# Mutating a minibinder against a bacterial fasciclin domain

The target is a bacterial fasciclin domain-containing protein, and the sequence used may be just one domain of it.

Target sequence: MKNFLSRTTGMLTSLAFTAAGLALAGCDSDSNDDSVGTVYEVAQDNGFGTLVAAIDAAGLRPALEADGPFTVFAPTDAAFAALPAGTVESLLLPENKSTLTDILTYHVVSGRVAATQVVTLTSATTLQGQNVTIEVVDGSVFINGARVTTVDVEADNGIIHVIDAVLLPAS

The site spans parts of the target's helices and strands, along with neighbouring loops. Facing it is a 64-residue minibinder with two helices.

Starting binder: DDDDDDDADVAEFKAEVKQLKKEARENGLPEEEVQKRMLEIKRKLFKKVAAKADRKEKRKAKKG

Computed backbone of the complex, before any changes:
């Protein structure tokens, strides 16, 4: 077939039933069978070990595996390491679980808020209840001054935006 | 599975979301109102799940 370009690009996508029975029939099942995982699992797969440990300590995995959708501002392990020494370890203690929950839910916004939407906002209300401030400077997005370094990391139940600092709700 | 307390909370969450979506369709709720109510439902889920995890942790600590 000579109309190659209009079909090759659409095939995997339109869910096509392309049905392509070969190994790649898979085009139509790639999205469905090869789900990327929940925001929790995607964070695991992308090496957010401290964030995942915090979620586990707070017991929030089942909530983050719910259908959502959720938008998660995921601090890197380096972002957590920038906190004063002992801060993460203290938050993981059972007596600080409610504080840890507040911090984690401060990183979560309801809905799938893609980067294209985030840049139109000046604030967003988190699941913790307080807002984060959103600023766009020279095409870079800042959440409470934390820089968004990677956007639109898709998950089955949401989107992850990677940030370089931990967001802390006001007391 | 009998130990799926978190599944019950998730099932309640799903039901609340479904009901909200139904009300939004039937009553023509603005998207902002839907998002506000959705936020509240999601906060409720997280609070319930965190509270159950805290109880499970305390039980393990006593037995360990």
């Amino acid at each position: 077939m000579k109309n190659f370009l209009s079909r090759t690009t659409g095939m995997l996508t339109s869910l096509a039933f392309t049905a392509a029975g070969l190994a790649l029939a898979g085009c139509d099942s790639d999205s469905n069978d090869d789900s990327v995982g929940t925001v929790y699992e995607v964070a695991q797969d992308n090496g957010f070990g401290t964030l995942v440990a915090a979620i586990d300590a707070a017991g929030l995995r089942p909530a983050l595996e719910a259908d959502g959708p959720f938008t998660v501002f995921a601090p890197t392990d380096a972002a957590f390491a920038a906190l004063p020494a002992g801060t993460v370890e203290s938050l993981l203690l059972p007596e600080n679980k409610s504080t840890l929950t507040d911090i984690l839910t401060y990183h979560v916004v309801s809905g799938r808020v893609a980067a294209t939407q985030v840049v139109t906002l000046t604030s967003a209300t988190t699941l913790q209840g307080q807002n984060v401030t959103i600023e766009v400077v020279d095409g870079s997005v800042f959440i409470n001054g934390a820089r968004v370094t990677t956007v639109d990391v898709e998950a089955d139940n949401g989107i992850i935006h990677v940030i370089d600092a931990v967001l802390l709700p006001a007391s | 599975d009998d130990d799926d307390d978190d599944d019950a909370d998730v099932a309640e969450f799903k039901a609340e979301v479904k009901q909200l979506k139904k009300e939004a369709r039937e009553n023509g709720l603005p998207e902002e109102e839907v998002q506000k109510r959705m936020l509240e439902i999601k906060r409720k889920l997280f609070k319930k799940v965190a509270a159950k995890a805290d109880r499970k942790e305390k039980r393990k600590a006593k037995k360990g």

All structures and binding outcomes here are computed rather than measured. Each candidate is made from, and compared with, the best design so far, called the incumbent.

## A50L

Is the A50L variant predicted to outperform the incumbent at binding? No, it underperforms by a wide margin. Binder Ala50, in the second helix, lightly brushes target Ala58, Leu60 and Thr101. With leucine there, the complex cannot be modelled reliably, perhaps because the larger side chain lacks room. Alanine stays.

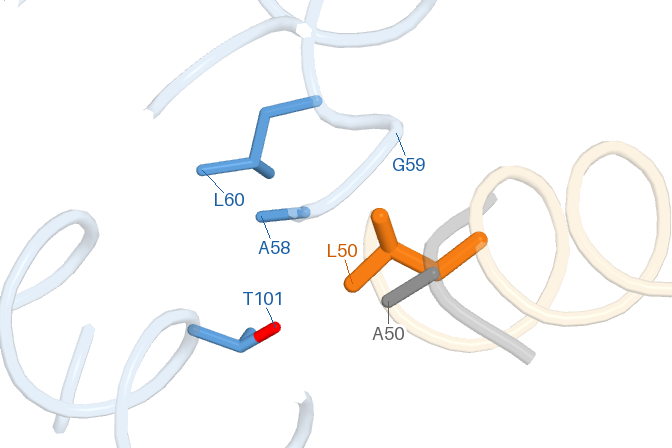
A50L is shown near target Ala58, Leu60 and Thr101, with the old side chain gray, the new one orange and target residues blue. Each close-up shows one of several predicted models, with close polar atoms joined by dashes; the text follows the consensus of the predictions, so the two can differ.

## R43F

Does R43F confer improved recognition of the target? No, predicted recognition worsens sharply. Binder Arg43, in the second helix, hydrogen-bonds to the backbone of target Leu127 and Gln128. A phenylalanine side chain cannot donate such bonds, which may explain why no dependable binding arrangement emerges. Arginine is kept.

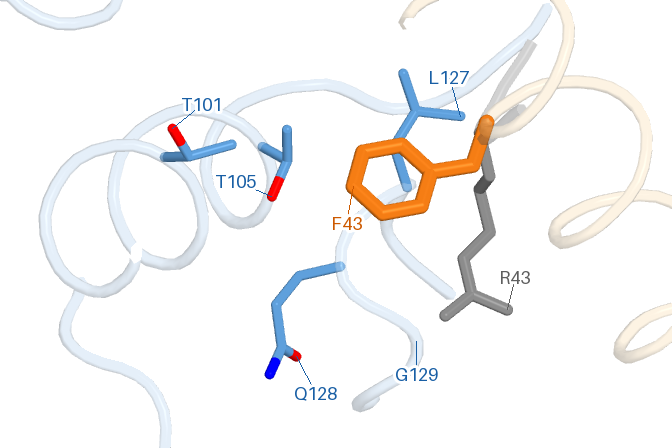
R43F is shown with target Leu127, Gln128 and Gly129.

## K14S

Is the K14S variant a weaker or stronger partner for the target? Apparently neither, as predicted. Binder Lys14, in the first helix, only grazes target Asp67, and serine makes no lasting contact, so little seems to be lost. The incumbent stands.

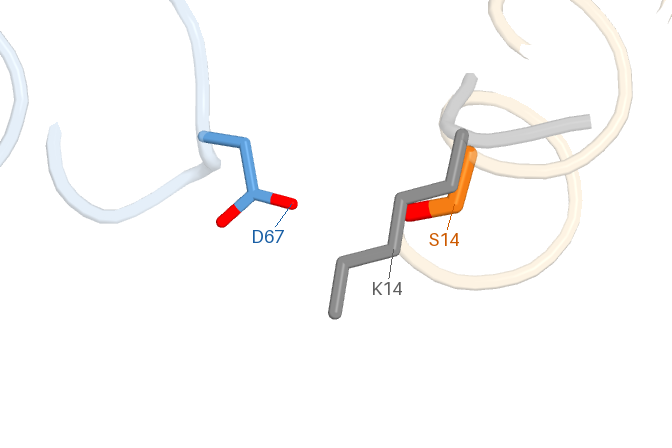
K14S is shown beside target Asp67.

## A50W

Is the A50W variant expected to outperform the incumbent? No, it falls far short. Tryptophan puts a bulky double ring where binder Ala50 skims target Ala58, Leu60 and Thr101. As with leucine, the binder has no convincing placement, again suggesting limited space. The mutation is dropped.

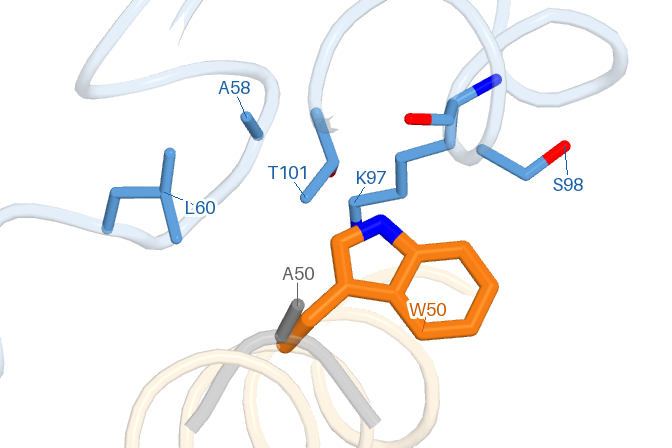
A50W is shown among target Ala58, Leu60, Lys97, Ser98 and Thr101.

## D9A and L39Y

Do D9A and L39Y confer improved recognition? Yes, predicted recognition improves. In the binder's second helix, Leu39 rests against target Ser110, Thr125 and Leu127. Tyrosine lies along target Thr125, Thr126 and Leu127 and hydrogen-bonds to the Thr126 backbone, while binder Val49 gains contact with target Leu60.

A ring tipped with a hydroxyl plausibly suits this strand, offering both packing and a polar bond. Binder position 9, in the first helix, has no steady contact before or after, but its contribution cannot be separated out. Both mutations carry forward.

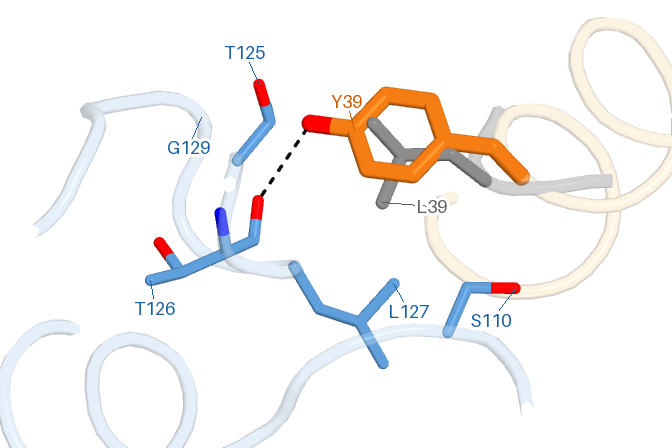
L39Y is shown with target Ser110, Thr125, Thr126 and Leu127.

## V10P and F46Y

Is the variant with V10P and F46Y a weaker or stronger partner? Much weaker, the prediction suggests. Binder Val10 leans on target Pro62, while binder Phe46 nestles among target Leu60, Ala63, Leu64, Phe70, Thr105 and Leu127. The candidate yields no trustworthy complex. Proline may disrupt the first helix, tyrosine's hydroxyl may fit poorly in a largely nonpolar pocket, or both. Neither is kept.

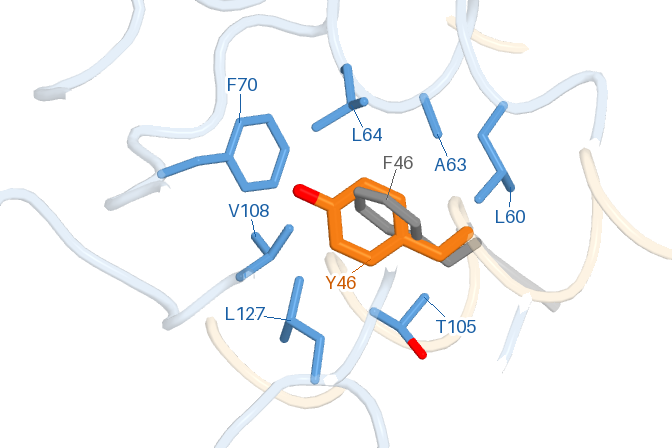
F46Y, laid onto the earlier design's pose, is shown with target Leu64, Phe70, Thr105 and Leu127.

## F13H and K42H

Does the variant with F13H and K42H outperform the incumbent? Yes, it is predicted to bind better. In the binder's second helix, His42 preserves lysine's packing against target Gly68, Phe70, Ser110 and Leu127 and its bond to the Pro69 backbone. It trades a hydrogen bond to target Ser110 for one to the Gly68 backbone. In the first helix, binder Phe13 rests on target Ala66, whereas histidine only skims Ala66, Asp67 and Gly68.

Elsewhere, binder Lys14 and Ala53 gain packing while Tyr39, Arg43 and Phe46 lose some. Polar rings may suit the exposed backbone of this target loop, though neither mutation can be credited alone. Both are adopted.

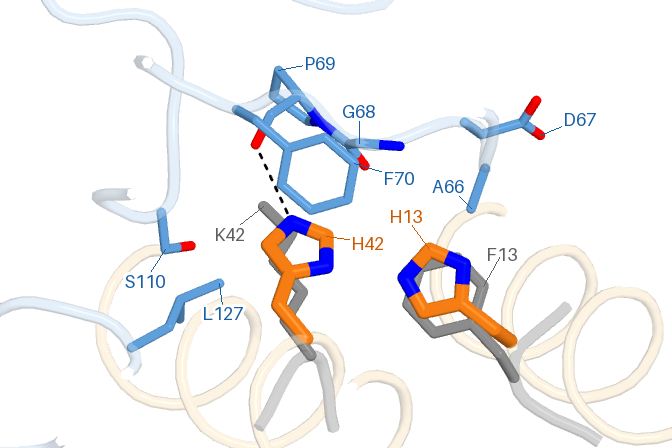
K42H and F13H are shown with target Ala66 through Phe70, Ser110 and Leu127.

## H13Q

Does H13Q confer improved recognition? No; predicted recognition is essentially unaffected. Glutamine replaces the faint contacts of binder His13 with packing and a backbone hydrogen bond at target Asp67. Binder Val17 also reaches that residue, and binder His42 shifts a backbone bond from target Pro69 to Asp67. The contacts do not explain why this brings no gain. Histidine remains.

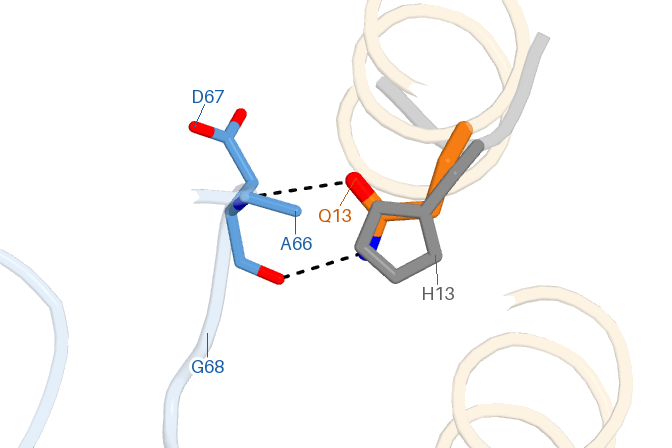
H13Q is shown with target Ala66, Asp67 and Gly68.

## K14N

Is the K14N variant a weaker or stronger partner? Stronger, it appears from the prediction. Binder Lys14 lies against target Asp67, and asparagine keeps that contact while adding a hydrogen bond to its backbone. Binder His13 now bonds to the same backbone, and Val17 packs alongside. Binder His42 exchanges its bond to target Pro69 for packing.

Asparagine's short amide may have suitable reach for this loop, which serine failed to engage in an earlier incumbent. K14N carries forward.

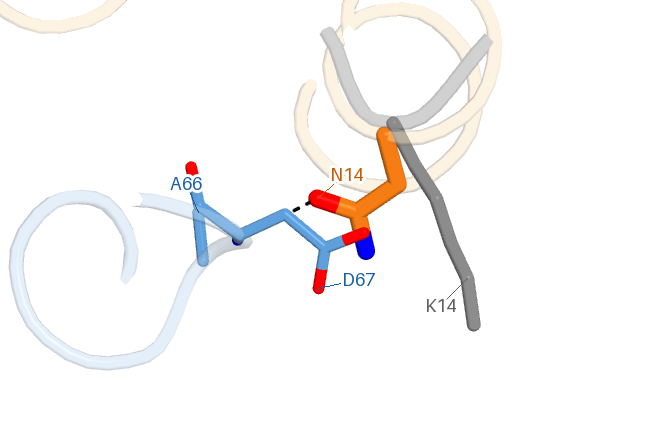
K14N is shown beside target Ala66 and Asp67.

## V17Q

Is the V17Q variant predicted to outperform the incumbent? No, it underperforms. In the binder's first helix, glutamine retains valine's contact with target Asp67 and adds a hydrogen bond to the Gly68 backbone. However, binder His42 loses its packing with target Pro69, and binder Arg43 loses its bond to target Leu127. Those losses may outweigh the local gain. Valine stays.

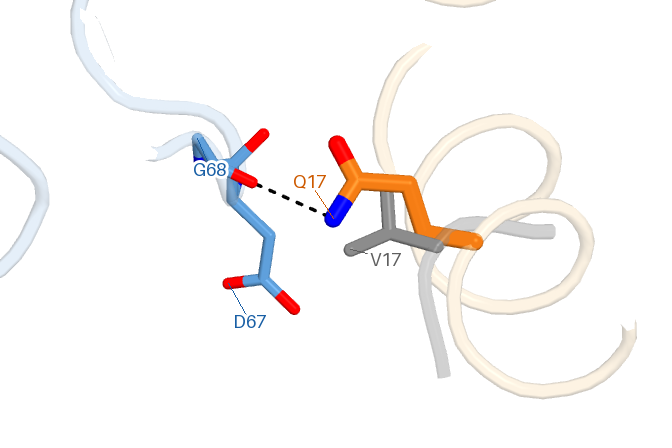
V17Q is shown with target Asp67 and Gly68.

## D6M and F46S

Do D6M and F46S confer improved recognition? No, predicted recognition worsens greatly. Binder position 6 meets target Pro62 as either aspartate or methionine. Binder Ser46 bonds to the backbone of target Leu127 but gives up phenylalanine's packing against Ala63, Leu64, Phe70, Thr105 and Leu127. The backbone bond from binder Ala53 to target Lys97 also disappears. An emptied hydrophobic pocket is the likeliest cause, although D6M is not tested alone. Both are discarded.

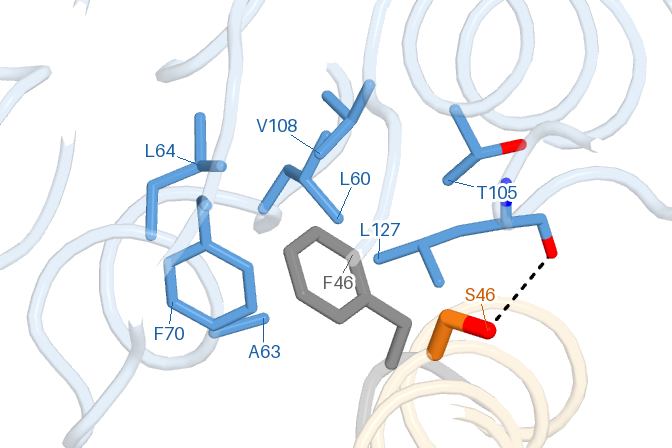
F46S is shown among target Ala63, Leu64, Phe70, Thr105 and Leu127.

## D2P and V49I

Is the variant with D2P and V49I a weaker or stronger partner? Stronger, as modelled. In the binder's second helix, Ile49 covers target Leu60, Pro62 and Ala63, just as valine does. Binder position 2, in the opening loop, has no lasting contact either way. Isoleucine's extra carbon might fill the nonpolar patch more snugly, but the unchanged contacts leave the cause open. Both join the incumbent.

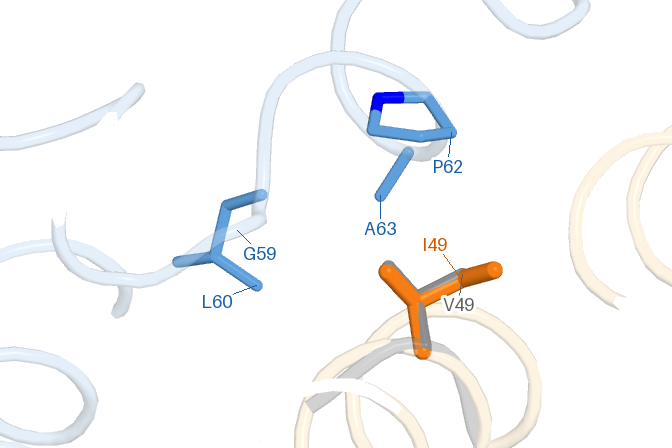
V49I is shown with target Leu60, Pro62 and Ala63.

## K21Y and E57P

Does the variant with K21Y and E57P outperform the incumbent? No, it is expected to bind less well. Binder position 21, in the first helix, merely moves a glancing contact from target Gly68 to Pro69. Replacing binder Glu57 removes a salt bridge to target Lys97 and packing against Pro94, and proline may also distort the second helix. That looks the costlier change, though it is not isolated. Neither is retained.

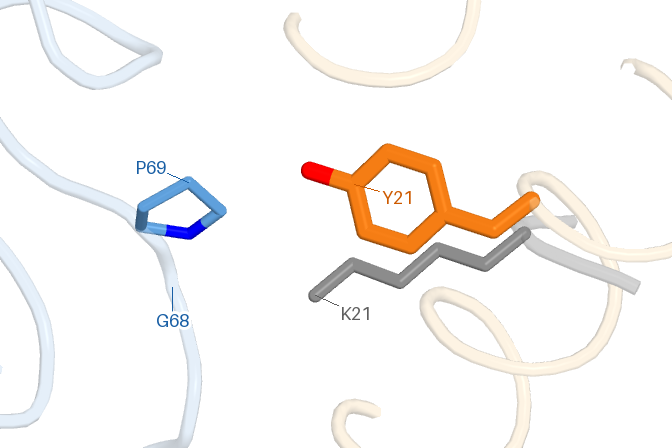
K21Y is shown near target Gly68 and Pro69.

## A50H

Does A50H confer improved recognition? No, computed recognition worsens. Where binder Ala50 just reaches target Leu60 and Thr101, histidine presses against Ser98 and Thr101. The penalty is smaller than with leucine or tryptophan in the starting design, but all three results suggest that added bulk crowds this spot. Alanine remains.

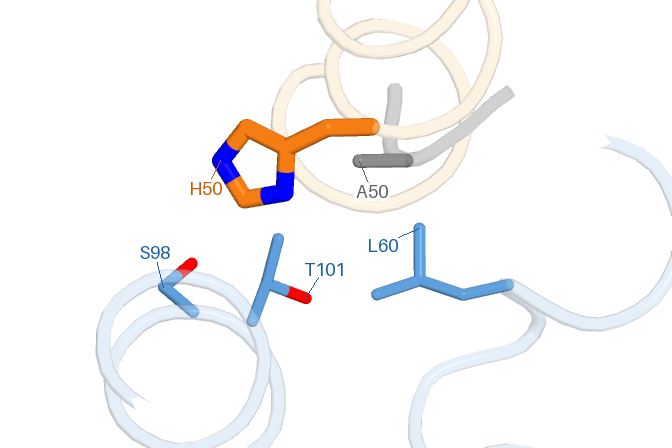
A50H is shown with target Leu60, Ser98 and Thr101.

## K56R

Is the K56R variant a weaker or stronger partner? Stronger, by prediction. Neither lysine nor arginine at binder position 56, in the second helix, holds a steady contact with the target, and both are positively charged. The contacts offer no explanation for the gain. K56R carries forward.

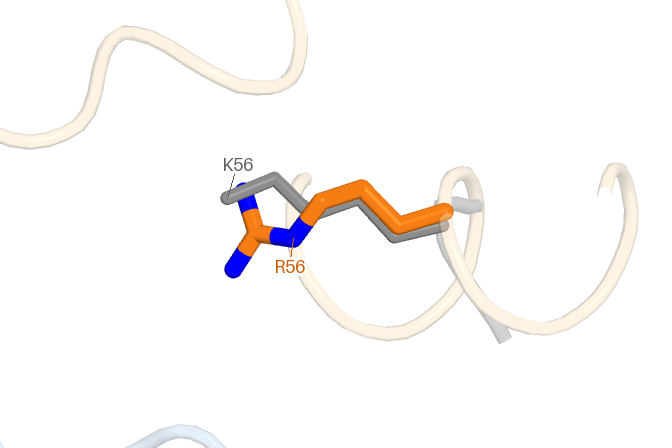
K56R is shown with no target residue close enough to be drawn.

## K18I

Is the K18I variant predicted to outperform the incumbent? No, they perform alike. Binder position 18, in the first helix, only grazes target Asp67 with either side chain, so its charge seems to matter little. Lysine stays.

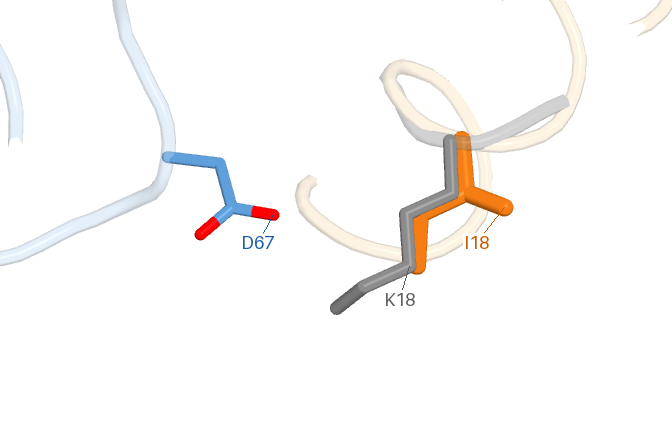
K18I is shown near target Asp67.

## I49A

Does I49A confer improved recognition? No, predicted recognition worsens. Binder Ile49 sits against target Leu60, Pro62 and Ala63, whereas alanine scarcely reaches Gly59, Leu60 and Ala63. Further along the helix, binder Ala53 loses its bond to target Lys97, and binder Glu57 its contact with target Pro94. Nonpolar bulk here appears to help seat this end of the helix. Isoleucine is kept.

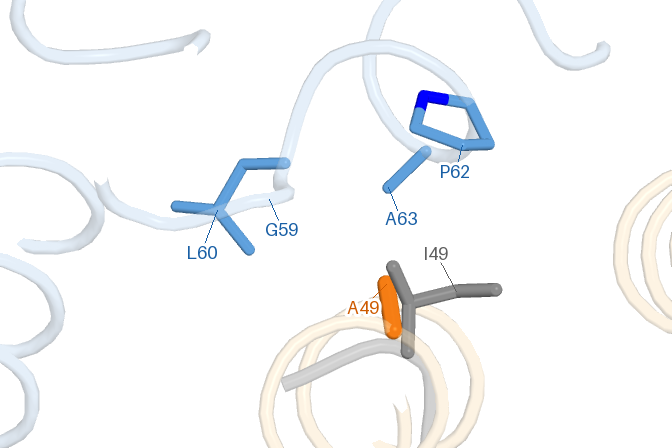
I49A is shown with target Gly59, Leu60, Pro62 and Ala63.

## A15R

Is the A15R variant a weaker or stronger partner? Apparently neither, in the prediction. Binder position 15, in the first helix, makes no persistent target contact as alanine or arginine, which probably accounts for its tolerance. The incumbent is unchanged.

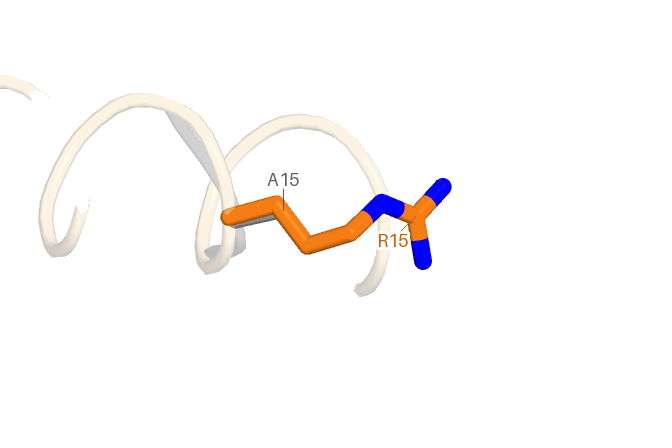
A15R is shown with no target residue near enough to be drawn.

## The resulting design

The best design carries D2P, D9A, F13H, K14N, L39Y, K42H, V49I and K56R. It is predicted to bind far better than the starting binder, and its interface is modelled with confidence.

Final binder: DPDDDDDAAVAEHNAEVKQLKKEARENGLPEEEVQKRMYEIHRKLFKKIAAKADRREKRKAKKG

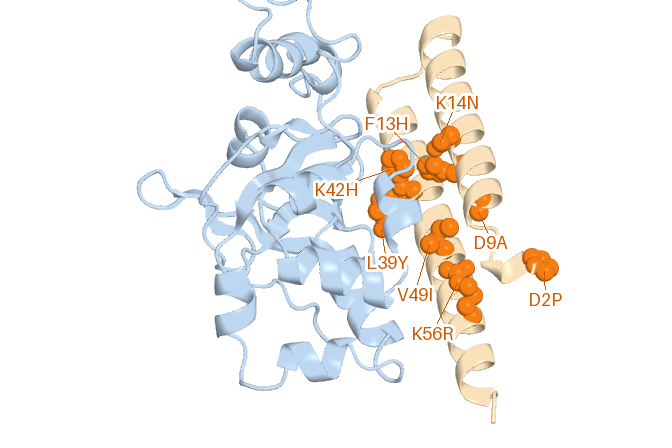
The whole final complex is shown with the target pale blue, the binder pale orange and side chains that differ from the start as orange spheres.

## What this target wants from a binder

The predictions favor a nonpolar centre on the binder's second helix. Binder Phe46 fills the pocket around target Leu64, Phe70 and Leu127, binder Leu45 rests on target Ala63, and a branched side chain such as binder Ile49 covers target Leu60 and Pro62. Next door, binder position 50 does best as alanine among the residues tried.

Around that centre, they favor polar side chains that reach the target's backbone: binder Tyr39 to target Thr126, binder Arg43 to target Leu127 and Gln128, binder His42 to target Gly68, and binder His13 and Asn14 to target Asp67. At the far end, target Lys97 meets the binder's Ala53 backbone and acidic Glu57. Several of these residues arrive or are replaced in paired mutations, so their individual worth is inferred.

The predictions disfavor bulk at binder position 50, alanine at 49, phenylalanine at 43 and glutamine at 17. Paired mutations also caution against polar replacements for binder Phe46 and prolines within the helices. An added hydrogen bond is no assurance of better predicted binding, especially when existing packing or bonds are lost with it.